Mutational analysis of a minibinder against a zeta toxin domain-containing protein

The target is a zeta toxin domain-containing protein from Acetobacteraceae.

Target sequence: MTRLLIYAGPNGSGKSSLRVGTSADIEPVDVVIDPDQIARGINPASPRDADREAGRRAIEIFNISLATGKSISLETTLSGHSIIRRITAARMAGYHVELRYIALASVEMNVQRVRARAAGGGHFIEPEAIRRRYIGSLVNLPTVIGLSDRVVISDNSGVMPEPVLEIENGQIVRRGVTMPGWLVSTCPDFCC

Starting binder sequence: EKFDKDFEKYAGDLEKLAKQFLKVFKKKGIKVSEEKVIEALSKLTEKQQKLHYIALQLMLMDN

Modelled complex:
Amino acid sequence: MTRLLIYAGPNGSGKSSLRVGTSADIEPVDVVIDPDQIARGINPASPRDADREAGRRAIEIFNISLATGKSISLETTLSGHSIIRRITAARMAGYHVELRYIALASVEMNVQRVRARAAGGGHFIEPEAIRRRYIGSLVNLPTVIGLSDRVVISDNSGVMPEPVLEIENGQIVRRGVTMPGWLVSTCPDFCC
Amino acid sequence: EKFDKDFEKYAGDLEKLAKQFLKVFKKKGIKVSEEKVIEALSKLTEKQQKLHYIALQLMLMDN
């Protein structure tokens, strides 16, 4: 079965680390789509200046991969409507869609982690964009849960990502010991 | 709400529903065969079919 693996969450939540730490040897895919990596390839000196072009290239790569039946791993904030369109297209092409969502207890944690990353030479993102995407990501989460075959949700506020909710075919298959407040607020129907 | 009633026109008719997905995919440059869309829809519950339909139609309004 052809797979679409989506590593999703607000900027600075740990999407790339989760993907690299969990999937390198166990879950190989034909195509890895990482918009931040694409932006760095376009403009190594100032990757943020290439963000719009990187986004367009990510969509193009996705569409080509889908048309040729390639398995895909992609990273996304889950904000905006493009990801919803891509998930639906993948499901209609016969893909198994798995969402791996990762978030932090507060948006200020995201801002601080991106700032620390940028100070160490990583990809800079303006705080206002981080805050906007944080909200947009959480707003989309309930919908995307409904569109996906399997969902694993993690809280990365501590020292390691902690899985707090697993859903398969719309049914909860595992609950963490403690439900984070951001998840209860965003997805109350899954936390009761 | 509006899309809930609109979806009822297609419920139980996988070919008709598949054509609606294909219209949007064509507009967005996404190539998926009608046969694959019909097969995918047949594996979904009607509730899942409706959710994808609504999500797709809302995306058209943002063009």

None of these binders has been made or assayed, so every structure and binding effect is a computed prediction.

Trial 1. Mutating isoleucine 30 to threonine, in a binder loop, is predicted to diminish binding. Ile30 rests against the target's Ala89, whereas the threonine variant cannot be placed reliably on the target. A smaller, polar side chain is probably a poorer partner for the alanine methyl group. The starting sequence remains the working design.

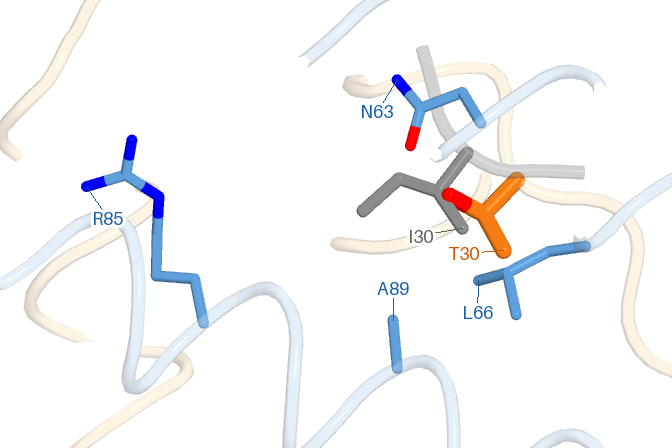
Isoleucine 30 to threonine near the target's Asn63, Leu66, Arg85 and Ala89, with the old side chain gray, the new one orange and target residues blue. Throughout, dashed lines are the polar contacts of just the one model drawn; the description keeps to bonds found in a majority of the models.

Trial 2. Changing aspartate 62 to threonine, near the end of the binder's fourth helix, is favored by the calculation. The aspartate only grazes the target's His81, while the threonine sits against it. Threonine offers a methyl group and sheds water more easily than a charged carboxylate, which may allow the closer fit. Thr62 enters the working design.

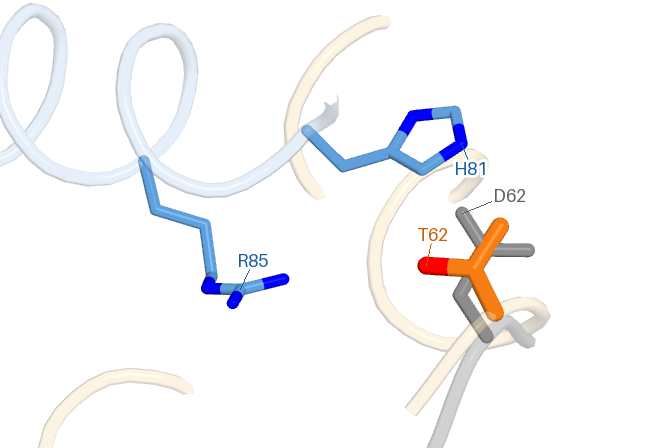
Aspartate 62 to threonine, with the target's His81 and Arg85.

Trial 3. The loop mutation isoleucine 30 to phenylalanine is predicted to be highly damaging. The ring keeps the contact with Ala89 and also reaches the target's Phe62, Asn63 and Leu66, so the contacts alone do not explain the result. Given the threonine outcome, the position may need both the nonpolar character and the moderate size of isoleucine, which is retained.

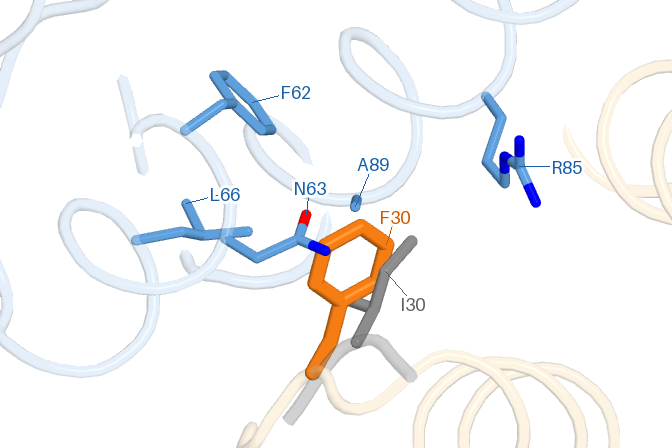
Isoleucine 30 to phenylalanine, with the target's Phe62, Asn63, Leu66, Arg85 and Ala89.

Trial 4. The calculation strongly disfavors lysine 28 to leucine, in the binder's second helix. Lys28 lies along the target's Arg85, bringing like charges together. Leucine removes that pairing, yet the variant has no dependable binding mode, so loss of the charge is not sufficient for a gain. The mutation is dropped.

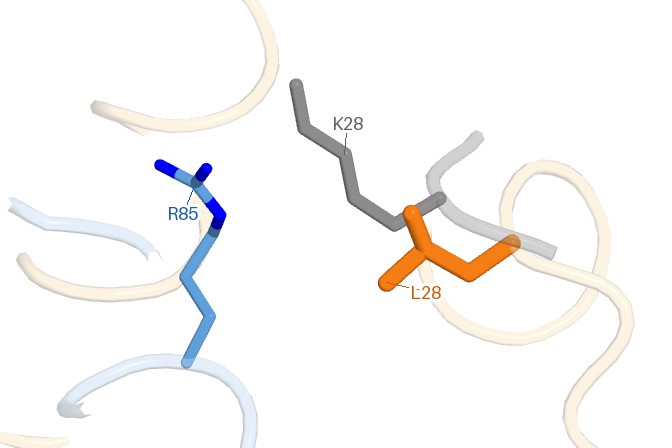
Lysine 28 to leucine, with the target's Arg85.

Trial 5. At the same position, lysine 28 to tyrosine is predicted to boost binding. Tyrosine preserves the contact with the target's Arg85 without the charge repulsion, and a backbone hydrogen bond to the target's Asn63 appears. An aromatic ring can associate favorably with an arginine's flat, positive end, which may be what leucine lacks. Tyr28 joins Thr62 in the working design.

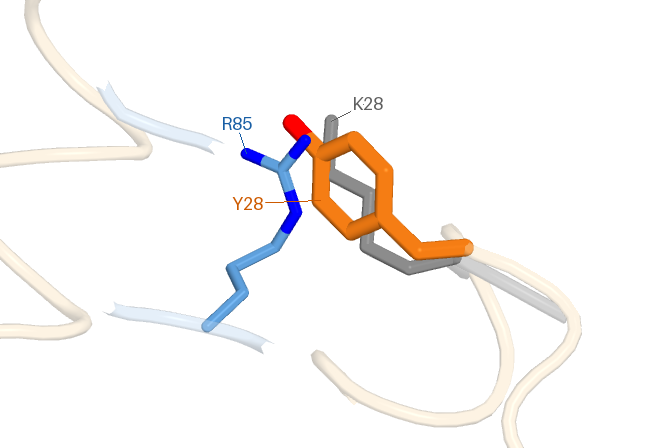
Lysine 28 to tyrosine, with the target's Arg85.

Trial 6. Replacing leucine 41 with lysine, in the binder's third helix, is predicted to diminish binding sharply. Leu41 is among the nonpolar side chains surrounding the target's Met92, and with lysine the modelled complex becomes uncertain. Burying a charge beside the methionine is likely to be costly. Leu41 stays.

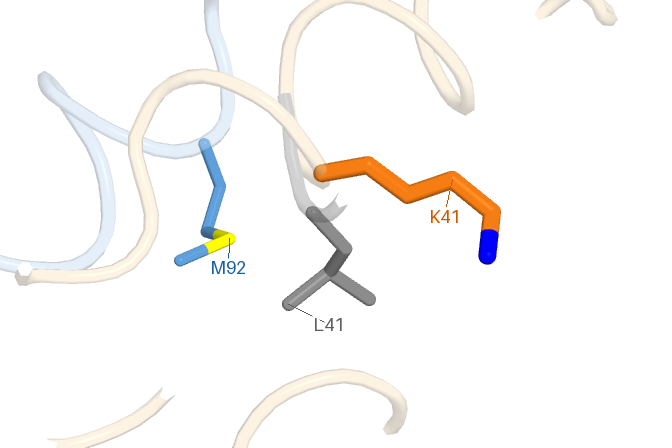
Leucine 41 to lysine, with the variant superimposed on the earlier design's pose beside the target's Met92.

Trial 7. Phenylalanine 25 to isoleucine, in the second helix, is heavily disfavored by the calculation. The phenylalanine ring spans the target's Thr88, Ala89 and Met92, while the variant yields no trustworthy placement. Isoleucine is also nonpolar, which suggests that the breadth and flatness of the ring matter. The working design is unchanged.

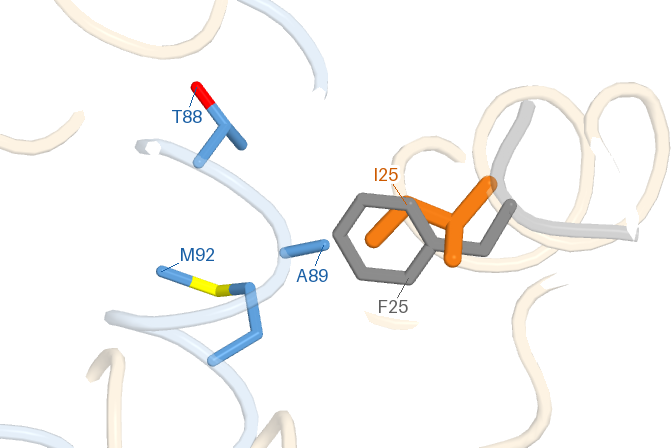
Phenylalanine 25 to isoleucine, with the target's Thr88, Ala89 and Met92.

Trial 8. One helical turn earlier, phenylalanine 21 to leucine is predicted to be damaging. Phe21 touches both Thr88 and Met92 of the target, but leucine reaches only the methionine. The smaller side chain appears to leave part of this surface uncovered, and phenylalanine is kept.

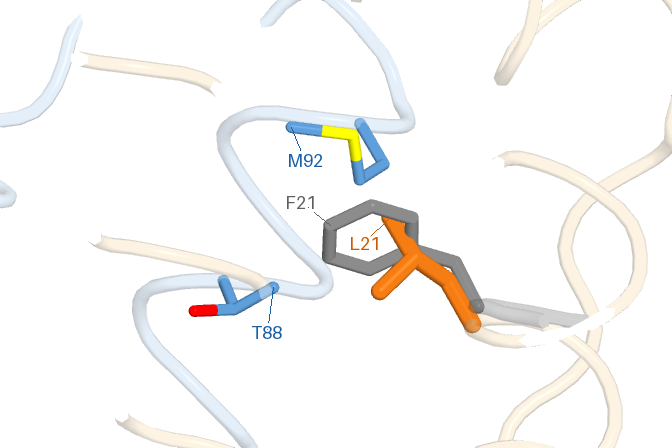
Phenylalanine 21 to leucine, with the target's Thr88 and Met92.

Trial 9. The calculation disfavors leucine 51 to isoleucine, in the fourth helix. Both side chains lie against the target's Gly146, but the backbone hydrogen bond from binder Tyr28 to target Asn63 disappears elsewhere. The local contact does not account for the outcome, although isoleucine branches closer to the backbone and may fit the helix less comfortably. Leu51 remains.

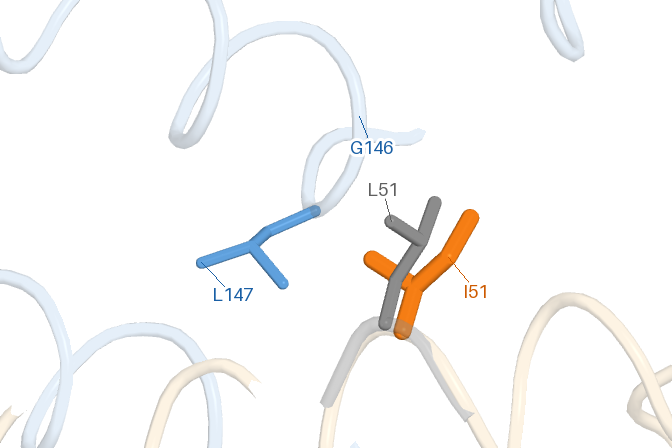
Leucine 51 to isoleucine, with the target's Gly146 and Leu147.

Trial 10. Mutating leucine 14 to asparagine, in the second helix, is predicted to be advantageous. Neither residue makes a persistent contact with the target, so any effect is presumably indirect, perhaps through the binder's own fold. The hydrogen bond between binder Tyr28 and target Asn63 is lost here too, suggesting that it is dispensable. Asn14 is carried forward with Tyr28 and Thr62.

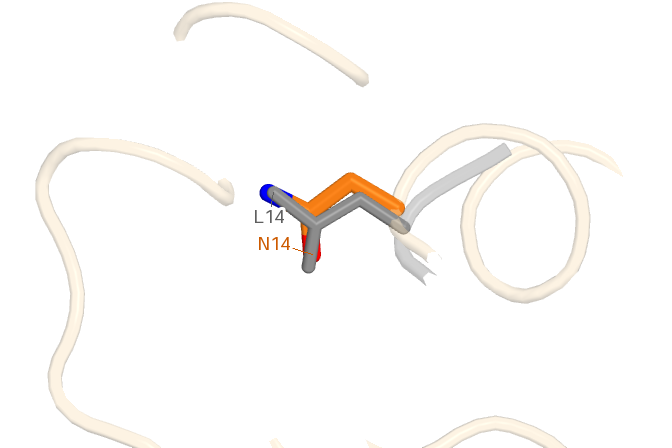
Leucine 14 to asparagine, with no target residue near enough to be drawn.

Trial 11. Glutamine 48 to tryptophan, in the fourth helix, is predicted to diminish binding severely. Gln48 only brushes the target's Arg91 and Asn169, and the tryptophan variant lacks a credible bound arrangement. There may be too little room for a large, rigid ring beside these polar residues. Glutamine is retained.

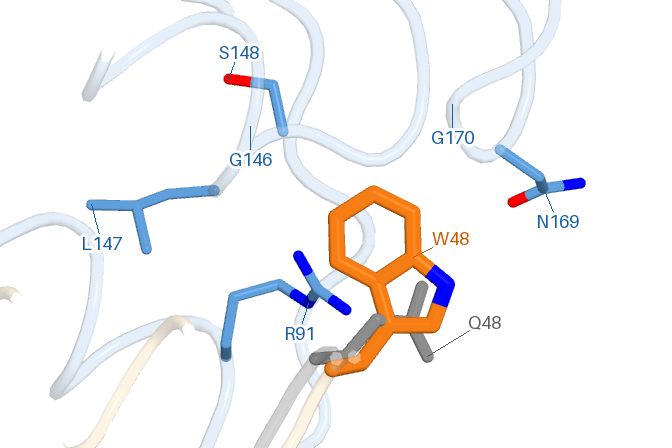
Glutamine 48 to tryptophan, with the target's Arg91, Gly146, Leu147, Ser148, Asn169 and Gly170.

Trial 12. The loop mutation lysine 31 to methionine is predicted to be tolerated, leaving binding essentially unchanged. Either side chain makes only glancing contact with the target's Ala67, consistent with a peripheral position where charge matters little. The working design keeps its lysine.

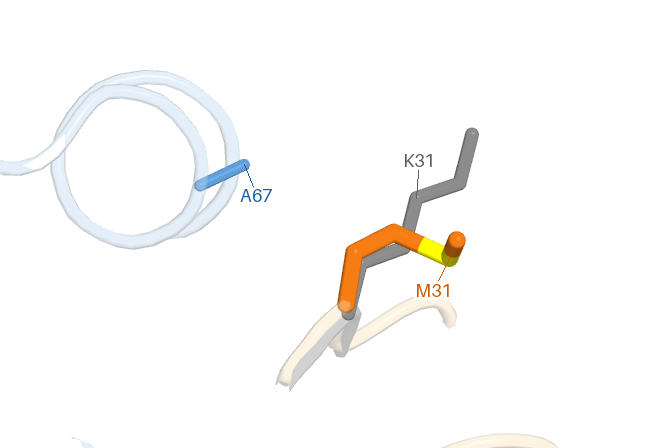
Lysine 31 to methionine, with the target's Ala67.

Trial 13. Alanine 55 to glutamate, in the fourth helix, is strongly disfavored by the calculation. The alanine methyl group meets the target's Leu147, whereas the glutamate variant cannot be positioned with any certainty. Glutamate adds both bulk and charge against a nonpolar partner, and either could be responsible. Ala55 stays.

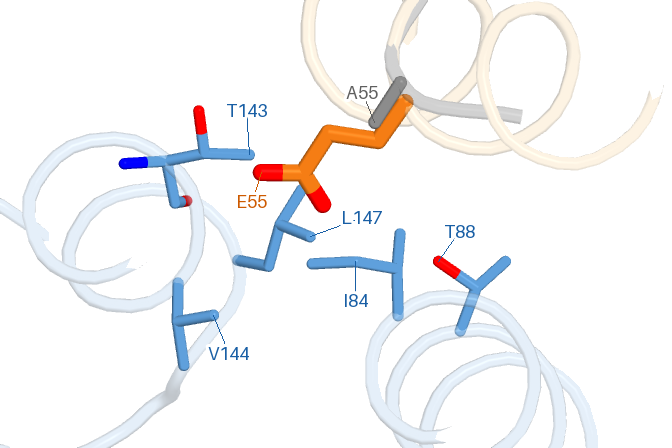
Alanine 55 to glutamate, with the variant overlaid on the earlier design's pose near the target's Ile84, Thr88, Thr143, Val144 and Leu147.

Trial 14. In the second helix, phenylalanine 25 to arginine is predicted to be very damaging. The ring that covers the target's Thr88, Ala89 and Met92 gives way to a flexible, charged side chain, and no well-defined complex emerges. Together with the isoleucine result, this points to a need for a side chain that is both broad and nonpolar. Phe25 is kept.

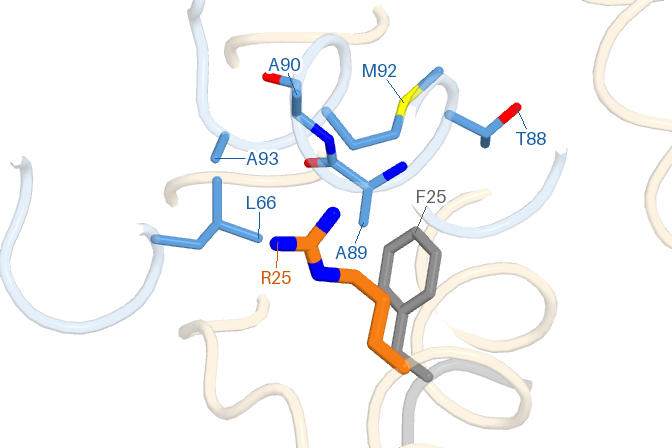
Phenylalanine 25 to arginine, with the variant placed in the earlier design's pose near the target's Leu66, Thr88, Ala89, Ala90, Met92 and Ala93.

Trial 15. The calculation weighs heavily against leucine 41 to glutamine, in the third helix. Leucine contacts the target's Met92, but the glutamine variant, like the lysine one, has no reliable placement. Since glutamine is neutral, even uncharged polarity seems unwelcome beside this methionine. The mutation is discarded.

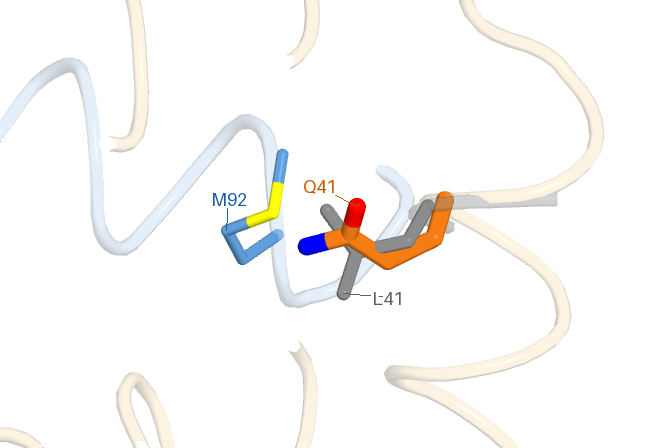
Leucine 41 to glutamine, with the target's Met92.

Trial 16. Changing phenylalanine 21 to histidine, in the second helix, is predicted to diminish binding greatly. Like leucine, histidine keeps the contact with the target's Met92 and loses that with Thr88. Its larger penalty may come from placing polar ring nitrogens in nonpolar surroundings, so aromaticity alone seems insufficient. Phe21 remains in the working design.

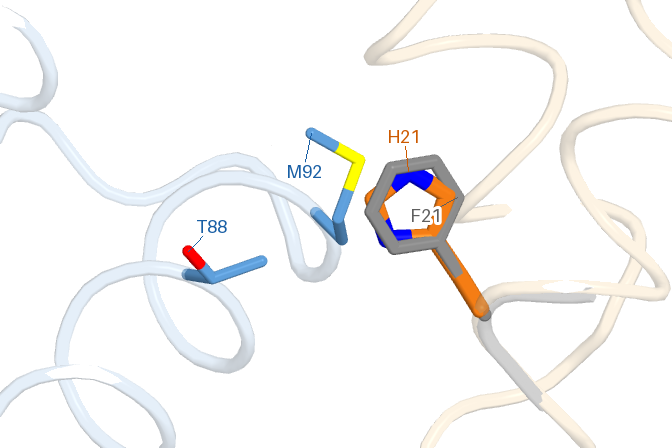
Phenylalanine 21 to histidine, with the target's Thr88 and Met92.

Trial 17. Reverting tyrosine 28 to lysine is disfavored by the calculation. The ring's contact with the target's Arg85 is replaced by a close approach of positive charges, and binder Leu56 also loses contact with the target's Thr88. Because the hydrogen bond to Asn63 is already absent, the advantage of tyrosine probably lies in its pairing with the arginine. Tyr28 is retained.

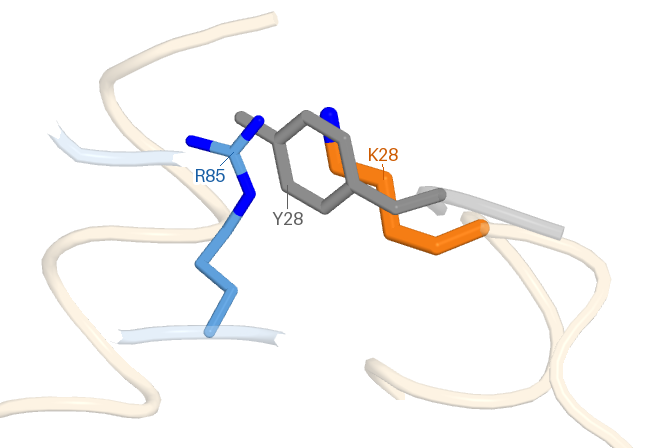
Tyrosine 28 to lysine, with the target's Arg85.

The best design overall combines leucine 14 to asparagine, lysine 28 to tyrosine and aspartate 62 to threonine. It is predicted to bind far better than the starting sequence, and its interface is modelled with confidence.

Final binder sequence: EKFDKDFEKYAGDNEKLAKQFLKVFKKYGIKVSEEKVIEALSKLTEKQQKLHYIALQLMLMTN

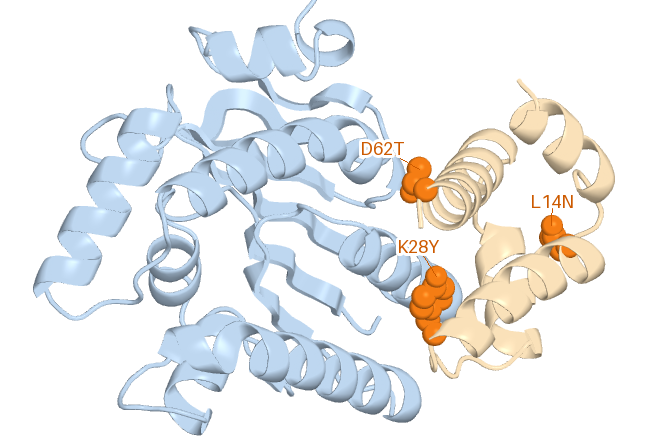
The whole final complex, with the target pale blue, the binder pale orange and the side chains that differ from the start as orange spheres.

The predictions favor a binder that covers the target's helical face from His81 to Ala93, with nonpolar side chains gathered around Met92. Binder Phe21, Phe25, Val37, Ala40 and Leu41 all meet that methionine, while Ile30 and Val32 cover the target's Ala89 and Ala93. Among the residues tried, the calculation prefers phenylalanine at binder positions 21 and 25, leucine at 41 and isoleucine at 30. Against the target's Gly146 and Leu147, it prefers leucine at 51 and a small alanine at 55.

The target's polar residues are met by more specific partners. The predictions favor tyrosine at binder position 28 against Arg85, and threonine at 62, which both rests on His81 and hydrogen-bonds to it in the final model. Binder His52 forms hydrogen bonds with the target's Thr88 and Arg91, Leu56 lies against Arg85 and Thr88, and Met59 against His81 and Ile84, although no trial tests these binder positions. Away from the interface, asparagine is favored at 14 for reasons the contacts do not reveal.

The changes to avoid, according to the calculation, are polar or charged replacements in the nonpolar cluster around the target's Met92 or against its Leu147, smaller side chains at binder positions 21 and 25, bulky rings at 30 and 48, and lysine or leucine opposite the target's Arg85.